# Shaping an antibody against the anti-sigma F factor antagonist

The anti-sigma F factor antagonist is a small bacterial protein that helps regulate spore formation. The site considered here is a largely helical surface with both nonpolar and charged side chains.

Target sequence: MQIDFEMTDEILIASLNGELDHHTGAVIREEIDKTIDAFHSRHLIFNFEKVSFMDSSGIGVIMGRYNKITQLGGKLLITGCNEYIDRILDMSGIYTIAVRMTTLEEAIEKMKTETSEEEVEGSDR

The binder is an antibody Fv, made of heavy (VH) and light (VL) variable domains.

Starting design: VH: EVQLLESGGGLVQPGGSLRLSCAASGFTFSKHAMSWVRQAPGKGLELVSDISSSKSGSATYYSDSVKDRFTISRDDSKNTLYLQMNSLRAEDTAVYYCTVPKELHLGYWGQGTLVTVSS VL: DIQLTQSPSSLSASVGDRVTITCRASQSLSVDDVNFLHWYQQKPGKAPKLLIYRGSILQSGVPSRFSGSGSGTDFTLTISSLQPEDFATYYCQHTLETPSTFGGGTKVEIK

Predicted starting complex, target first:
């Protein structure tokens, strides 16, 4: 598993490559948290375009990063999931807390628009 | 306000069939996975079946106890979840709850509909 | 399948008592910093109601006398000062993998 990071406008983009499981989950968690802290990122995008496999360890990584990001007042987006991973995230209820986007470009655009329009009401929260 | 209302329960003989419905409101039904959970009289809770959102292909899961006899489905145009129950057995006697997964737990529950399988 | 064993299966307690209920899993329910274990309260004739999710997070609207703790295979639900409305059956549930399963329940009755 490799992680490529990109920062843009308080948005940390984590592009994962490989399998997200028991062996890789802890390293991925630590690298993402360290990078968020180092760059003071508010928002996080998971790019799963190159993720071939995920188990409950991956759900744990997502939930832990969601907790961290929401404490910073930011949002978590997920993009690029294959059909198998998409169903896992949907059935577990992850898409009730993280925003599903089709492409990375759309995710970045959504985050930039929402950052500019920071909400006036939190009825869903 | 999220509301889930189950219907279609009743008394049926072994080998018979019933179709349960769950009318949903207060949320965007098509974006959510849905579940059926049952509780036999005086017993604990058992997951019966799951269905993913339509965007995720409406994939299904069934517990071993109901596999090949029960069919979960959804109709997003009617905001309704279904459970078709065939070849019913006495051990299927239970209150059936419609539920919505949220944040890794079952966040919303209906009030349940009773299915009694008895000769 | 992951099995959940609740203890005790029933207990009698008085208003004001501290009540502790345990849930033990056949394998760890902790992955990274996330616990895949949840607690529900069910009163007779009613649907279950979420109390605690992911081991320790209190659901909105649930009184602060309820708390959850634990990790790995051992989890605890605590009611710090039992109230008349707390007499109910309590269930734990895991969502670590499919199938999701529930504990057998703990019935809390008035002494």
């Amino acid at each position: 598993m490799q992680i490529d990071f990109e920062m843009t406008d308080e948005i940390l983009i984590a592009s994962l490559n490989g399998e997200l499981d028991h062996h890789t989950g802890a390293v991925i968690r630590e690298e993402i948290d360290k990078t968020i802290d180092a760059f003071h990122s508010r928002h996080l995008i998971f790019n799963f375009e190159k993720v071939s496999f995920m188990d409950s360890s991956g759900i744990g990584v997502i939930m832990g990063r969601y907790n961290k990001i929401t404490q910073l007042g930011g949002k978590l987006l997920i993009t690029g999931c294959n059909e198998y991973i998409d169903r896992i995230l949907d059935m577990s209820g992850i898409y009730t807390i993280a925003v599903r986007m089709t492409t990375l470009e759309e995710a970045i655009e959504k985050m930039k628009t929402e950052t500019s329009e920071e909400e006036v009401e939190g009825s869903d929260r | 306000e999220v509301q889930l209302l189950e219907s279609g329960g009743g008394l049926v003989q072994p080998g018979g069939s019933l179709r349960l419905s769950c009318a949903a409101s207060g949320f965007t039904f098509s974006k959510h996975a849905m579940s059926w959970v049952r509780q036999a009289p005086g017993k604990g809770l058992e997951l019966v079946s799951d269905i993913s959102s339509s965007k995720s292909g409406s994939a299904t899961y069934y517990s071993d106890s109901v596999k090949d006899r029960f069919t979960i489905s959804r109709d997003d145009s009617k905001n309704t979840l279904y459970l078709q129950m065939n070849s019913l057995r006495a051990e299927d006697t239970a209150v059936y709850y419609c539920t919505v997964p949220k944040e890794l737990h079952l966040g919303y529950w209906g009030q349940g509909t009773l299915v009694t399988v008895s000769s | 399948d992951i099995q959940l064993t609740q203890s005790p299966s029933s207990l009698s307690a008085s208003v004001g008592d501290r009540v502790t209920i345990t849930c033990r899993a056949s394998q760890s329910l902790s992955v990274d910093d996330v616990n895949f274990l949840h607690w529900y309260q069910q009163k007779p004739g009613k649907a279950p109601k979420l109390l605690i999710y992911r081991g320790s997070i209190l659901q909105s609207g649930v009184p602060s006398r309820f708390s959850g703790s634990g990790s790995g295979t051992d989890f605890t639900l605590t009611i710090s000062s039992l109230q008349p409305e707390d007499f109910a059956t309590y269930y734990c549930q895991h969502t670590l993998e499919t199938p999701s399963t529930f504990g057998g329940g703990t019935k809390v009755e008035i002494k």

All structures and binding effects described here come from computation, not experiment. Binder residues carry a VH or VL label and are numbered sequentially along each chain, not by an antibody scheme. Each new design is built from and compared with the working design, meaning the best so far.

## The heavy-chain loops

The starting design has no reliably modelled position on the target, so its contacts are unknown. The first substitution, VH K55I, exchanges a CDR-H2 lysine for a branched, nonpolar isoleucine. Predicted binding is reduced. The placement remains uncertain, leaving no contacts to explain why.

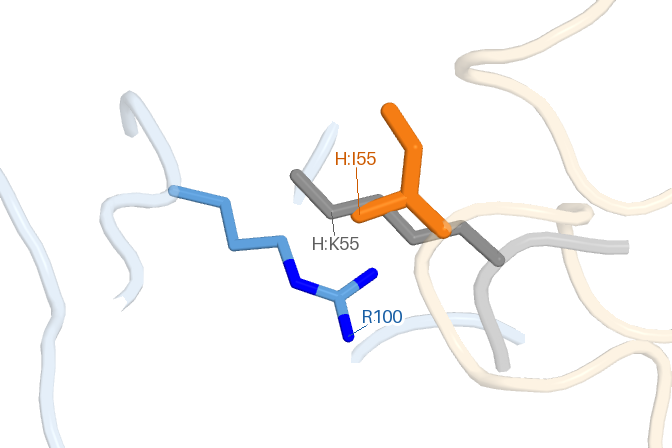
VH K55I beside target Arg100, with the old side chain gray, the new one orange and target residues blue. In every panel, a dashed line is a polar contact in that particular model; only those that persist from model to model count as bonds in the text.

VH A33F puts an aromatic ring in place of a CDR-H1 alanine whose partners are likewise unknown. This is predicted to destabilize the complex. Again no dependable arrangement emerges to suggest a cause.

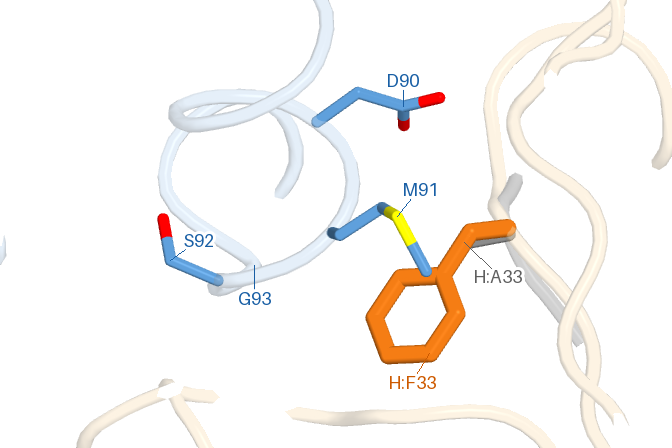
VH A33F with target Asp90, Met91, Ser92 and Gly93.

In CDR-H3, VH E103G removes a glutamate side chain, also without assignable contacts. Predicted binding improves, and this becomes the working design. The antibody now has a defined position, with VH Gly103 hydrogen bonding through its backbone to target Thr96 and to the backbone of target Gly93. Losing the bulky, charged side chain plausibly lets the two main chains approach closely enough to pair.

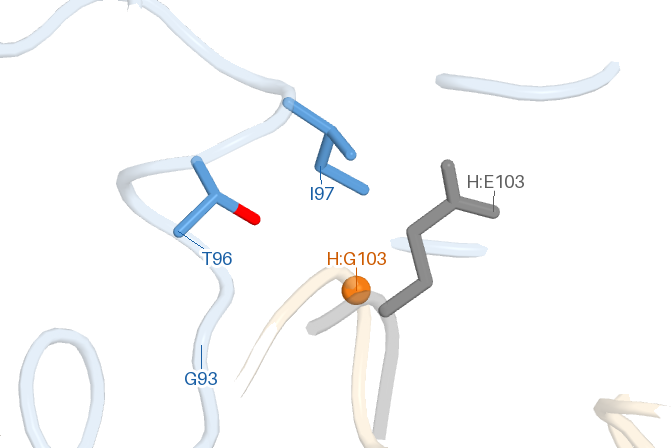
VH E103G with target Gly93, Thr96 and Ile97.

## CDR-L3 and CDR-L2

VL L96W enlarges a CDR-L3 leucine that rests against target Ser56. The substitution is predicted to stabilize the complex and is kept. VL Trp96 preserves that packing and adds a backbone hydrogen bond to the same serine. Elsewhere, VH His32 meets target Thr96 and VH Asp50 meets target Met91, while VH Ser56 loses a hydrogen bond to target Asp90. The benefit may therefore involve a resettling of the whole interface.

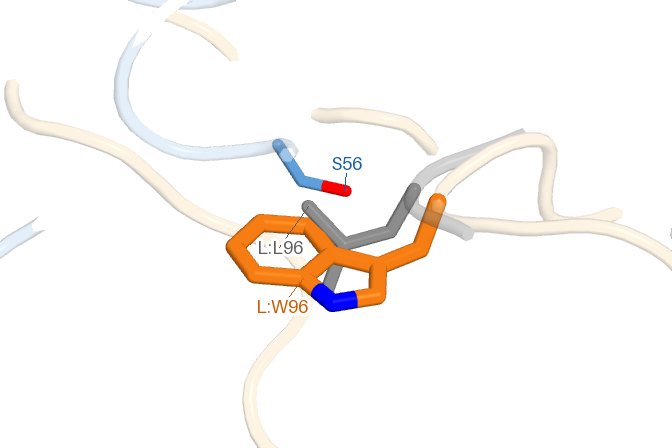
VL L96W beside target Ser56.

VL R54P places proline in CDR-L2, where arginine lies against target Met63. Predicted binding is greatly reduced, so the arginine stays. Proline makes no consistent target contact. Although VH Pro101 now touches target Gly93, the backbone bonds from VH Gly103 to target Gly93 and from VH Leu104 to target Ser92 disappear. Removing a light-chain support seems to disturb CDR-H3 as well.

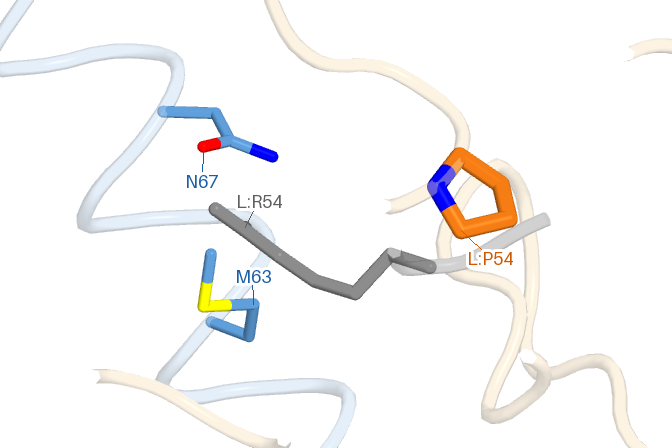
VL R54P with target Met63 and Asn67.

## CDR-H2 and the target's aspartates

VH Ser56 hydrogen bonds to target Asp86 and Arg100 and sits against target Asp90. VH S56E makes this side chain longer and negatively charged, and predicted binding is reduced. The glutamate finds no lasting partner, and VH Leu104 loses its packing and backbone bond with target Ser92. Repulsion from the target's aspartates is a likely cause.

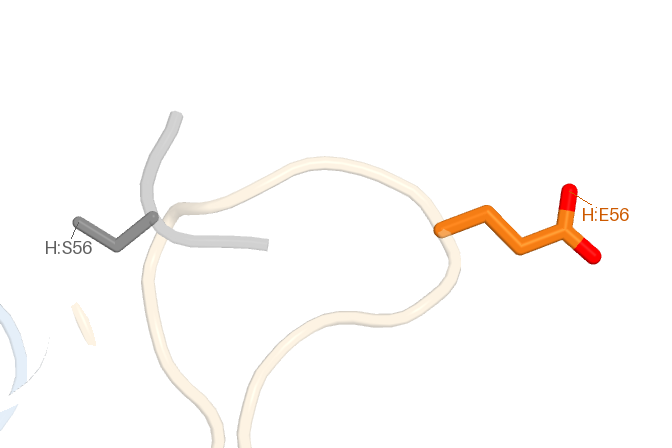
VH S56E, with the old binder laid onto the new pose and no target residue near enough to draw.

VH S56T starts from the same serine and the same contacts, keeping the hydroxyl and adding a methyl group. Predicted binding is improved, and threonine joins the working design. It nestles against target Asp86 and Asp90 and hydrogen bonds to the latter. VH Asp50 loosens its contact with target Met91, while VH Lys55 no longer sits close to the similarly charged target Arg100. A short, neutral hydrogen-bond donor appears to suit this acidic patch, and relief of that repulsion may help.

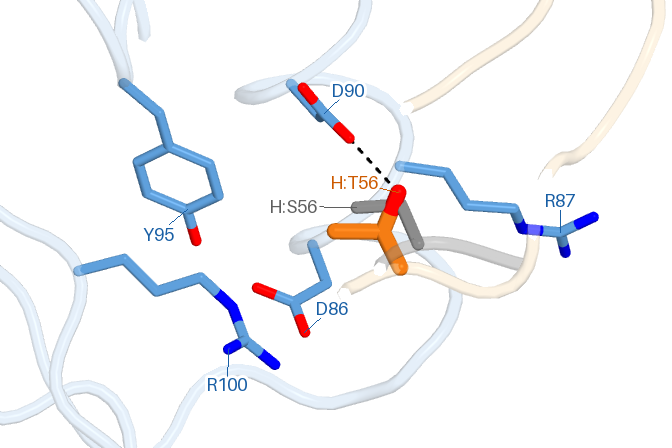
VH S56T among target Asp86, Arg87, Asp90, Tyr95 and Arg100.

VH S53T makes the same exchange at a serine that hydrogen bonds to target Asp90 through both backbone and side chain. Predicted binding is essentially unchanged, and serine is retained. Threonine keeps those bonds and adds packing on the aspartate, while VH Ala33 reaches target Met91. The hydrogen bonding common to both residues probably matters more than the extra contact.

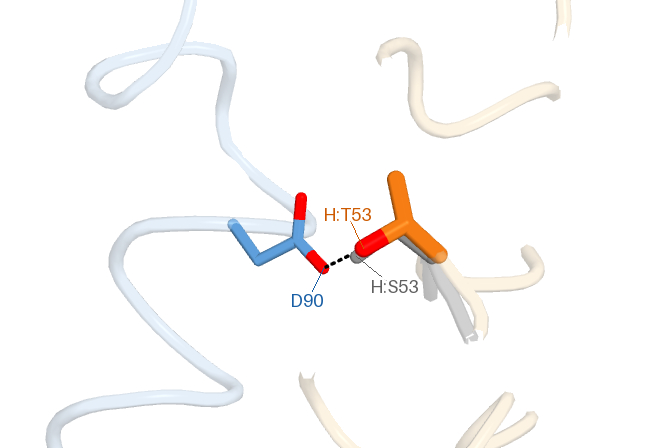
VH S53T beside target Asp90.

## Along CDR-L1

VL D32N neutralizes an aspartate that lies against target Arg29 and forms a salt bridge with it. The change is predicted to destabilize the complex severely, and the antibody can no longer be placed with confidence. Because asparagine is nearly the same size as aspartate, the missing charge is the likeliest explanation.

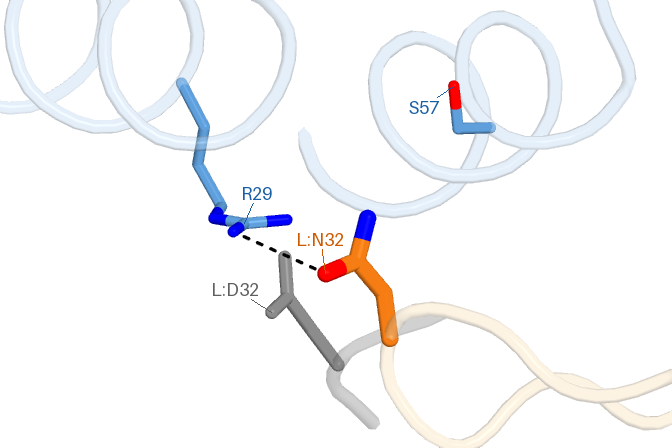
VL D32N with target Arg29 and Ser57.

The ring of VL Phe36 covers target Ser56, Ile59 and Gly60. With VL F36L, predicted binding drops sharply. Leucine is still hydrophobic but holds no steady contact with the target. A glycine leaves the backbone of a helix exposed, and a broad, flat ring may fit that surface in a way a branched side chain cannot.

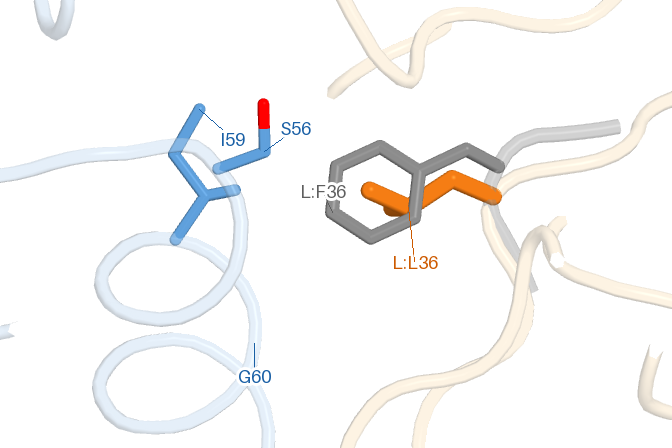
VL F36L with target Ser56, Ile59 and Gly60.

VL V31S puts a small polar residue in place of a valine touching target Ser57 and Gly60. Predicted binding stays about level, and the working design keeps valine. Serine retains only the contact with target Ser57, but VL Asp32 gains packing against target Gly60 and Val61 and a salt bridge to target Arg65. These gains may offset the loss.

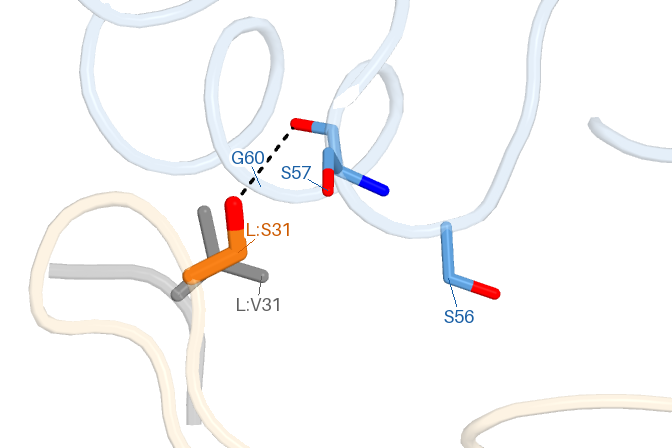
VL V31S with target Ser56, Ser57 and Gly60.

## CDR-H2 and CDR-H3 together

VH D50Q/K102Q replaces two charged residues at the fringe of the interface: VH Asp50 grazes target Met91, and VH Lys102 grazes target Gly93 and Thr96. The pair is predicted to stabilize the complex, and both substitutions are carried forward. The glutamines touch the same partners just as lightly, while VH Thr56 gains packing against target Arg100. These contacts do little to explain the gain, and neither substitution can be credited alone.

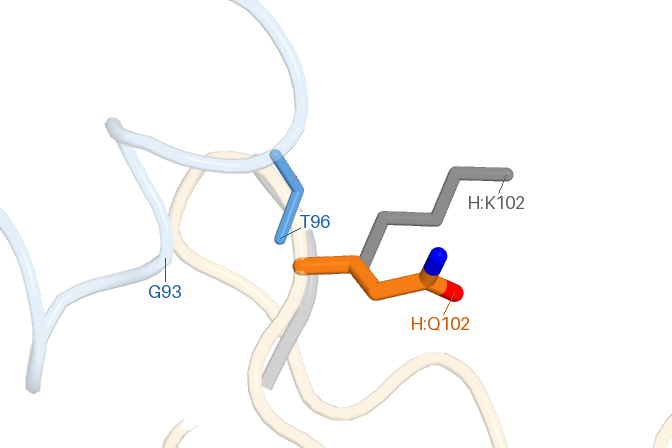
VH K102Q with target Gly93 and Thr96.

VH A59R/L104G enlarges one side chain and removes another. VH Ala59 rests on target Arg87, while VH Leu104 sits among target Ile59, Met63 and Ile94 and pairs its backbone with that of target Ser92. Predicted binding is greatly reduced, and no reliable arrangement remains. Glycine may leave the hydrophobic patch unfilled, or the new arginine may repel target Arg87; this design cannot separate the two effects.

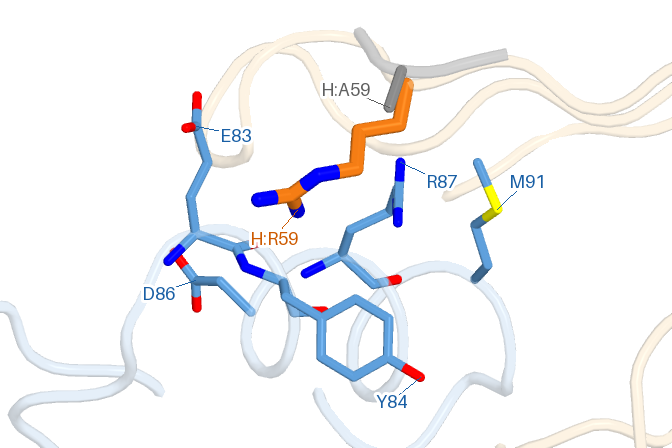
VH A59R, with the variant laid onto the earlier design's pose, near target Glu83, Tyr84, Asp86, Arg87 and Met91.

## Contacts from CDR-L1 and CDR-H2

VL F36V shortens the phenylalanine, which in the current working design lies over target Ile59 and Gly60. Predicted binding is reduced. Like leucine, valine has no stable target contact, and a new salt bridge from VL Asp32 to target Arg65 apparently does not compensate. Both results suggest that the ring's reach and shape matter beyond hydrophobicity alone.

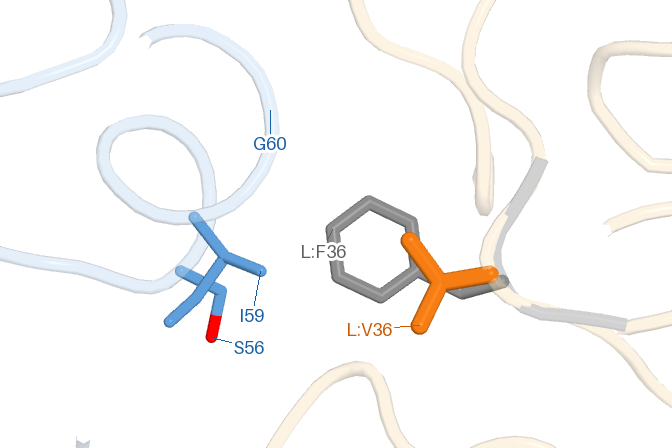
VL F36V with target Ser56, Ile59 and Gly60.

VH A59G strips the methyl group from the alanine resting on target Arg87. There is no appreciable change in predicted binding, so alanine stays. Glycine only brushes target Arg87 and Met91. Meanwhile VH Thr56 picks up target Tyr95, and VL Phe36 trades contact with target Gly60 for target Ser56. The methyl group seems to contribute little.

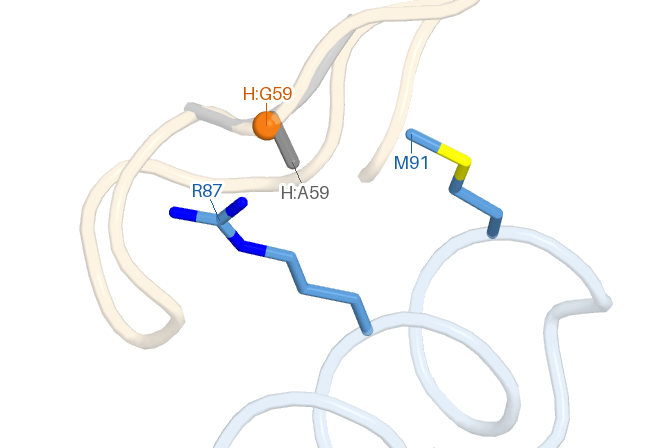
VH A59G with target Arg87 and Met91.

VH K55V replaces a lysine that now makes only glancing contact with target Arg100. Predicted binding is effectively unchanged, and the substitution is not adopted. Valine is equally peripheral, though VH Thr56 gains contact with target Tyr95. Isoleucine here reduced predicted binding in the starting design, but both the side chain and the background differ, so no general rule follows.

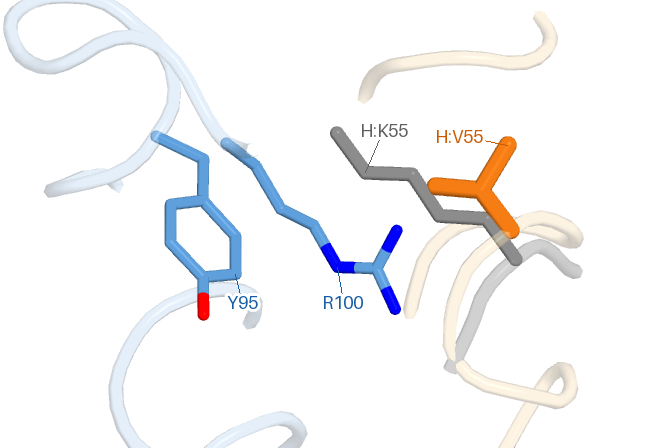
VH K55V with target Tyr95 and Arg100.

## The assembled interface

The best design overall combines VH D50Q/S56T/K102Q/E103G with VL L96W. Its predicted binding is greatly improved over the start, and its interface is modelled with confidence.

Final design: VH: EVQLLESGGGLVQPGGSLRLSCAASGFTFSKHAMSWVRQAPGKGLELVSQISSSKTGSATYYSDSVKDRFTISRDDSKNTLYLQMNSLRAEDTAVYYCTVPQGLHLGYWGQGTLVTVSS VL: DIQLTQSPSSLSASVGDRVTITCRASQSLSVDDVNFLHWYQQKPGKAPKLLIYRGSILQSGVPSRFSGSGSGTDFTLTISSLQPEDFATYYCQHTWETPSTFGGGTKVEIK

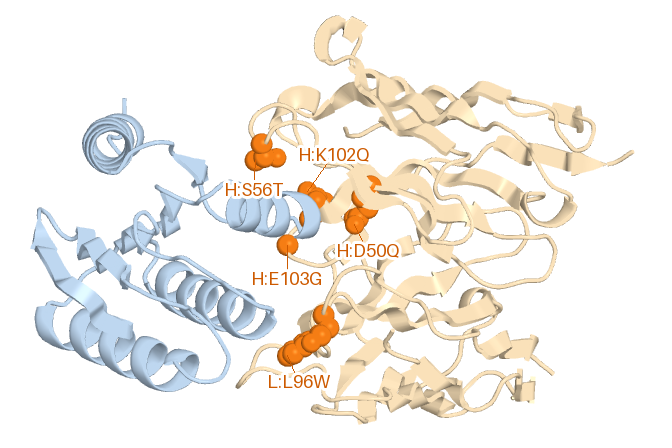
The whole final complex, with the target pale blue, the binder pale orange and side chains that differ from the start as orange spheres.

The predictions favor a CDR-H3 that pairs its backbone with target Ser92 and Gly93, using glycine at VH 103. Beside it, VH Leu104 covers target Ile59, Met63 and Ile94, although its contribution is never tested alone. In CDR-H2, they favor small hydroxyl side chains facing target Asp90: serine or threonine at VH 53, and threonine at VH 56. Glutamines at VH 50 and 102 are favored as a pair.

On the light chain, the predictions favor a negative charge at VL 32 for target Arg29, an aromatic ring at VL 36 over target Ile59 and Gly60, and tryptophan at VL 96 against target Ser56. They also support keeping VL Arg54, which lies on target Met63 and hydrogen bonds to target Asn67. VL 31 and VH 59 tolerate the smaller residues tried. The changes to avoid, by these predictions, are glutamate at VH 56, a neutralized VL 32, an aliphatic residue at VL 36, proline at VL 54, and the combination VH A59R/L104G.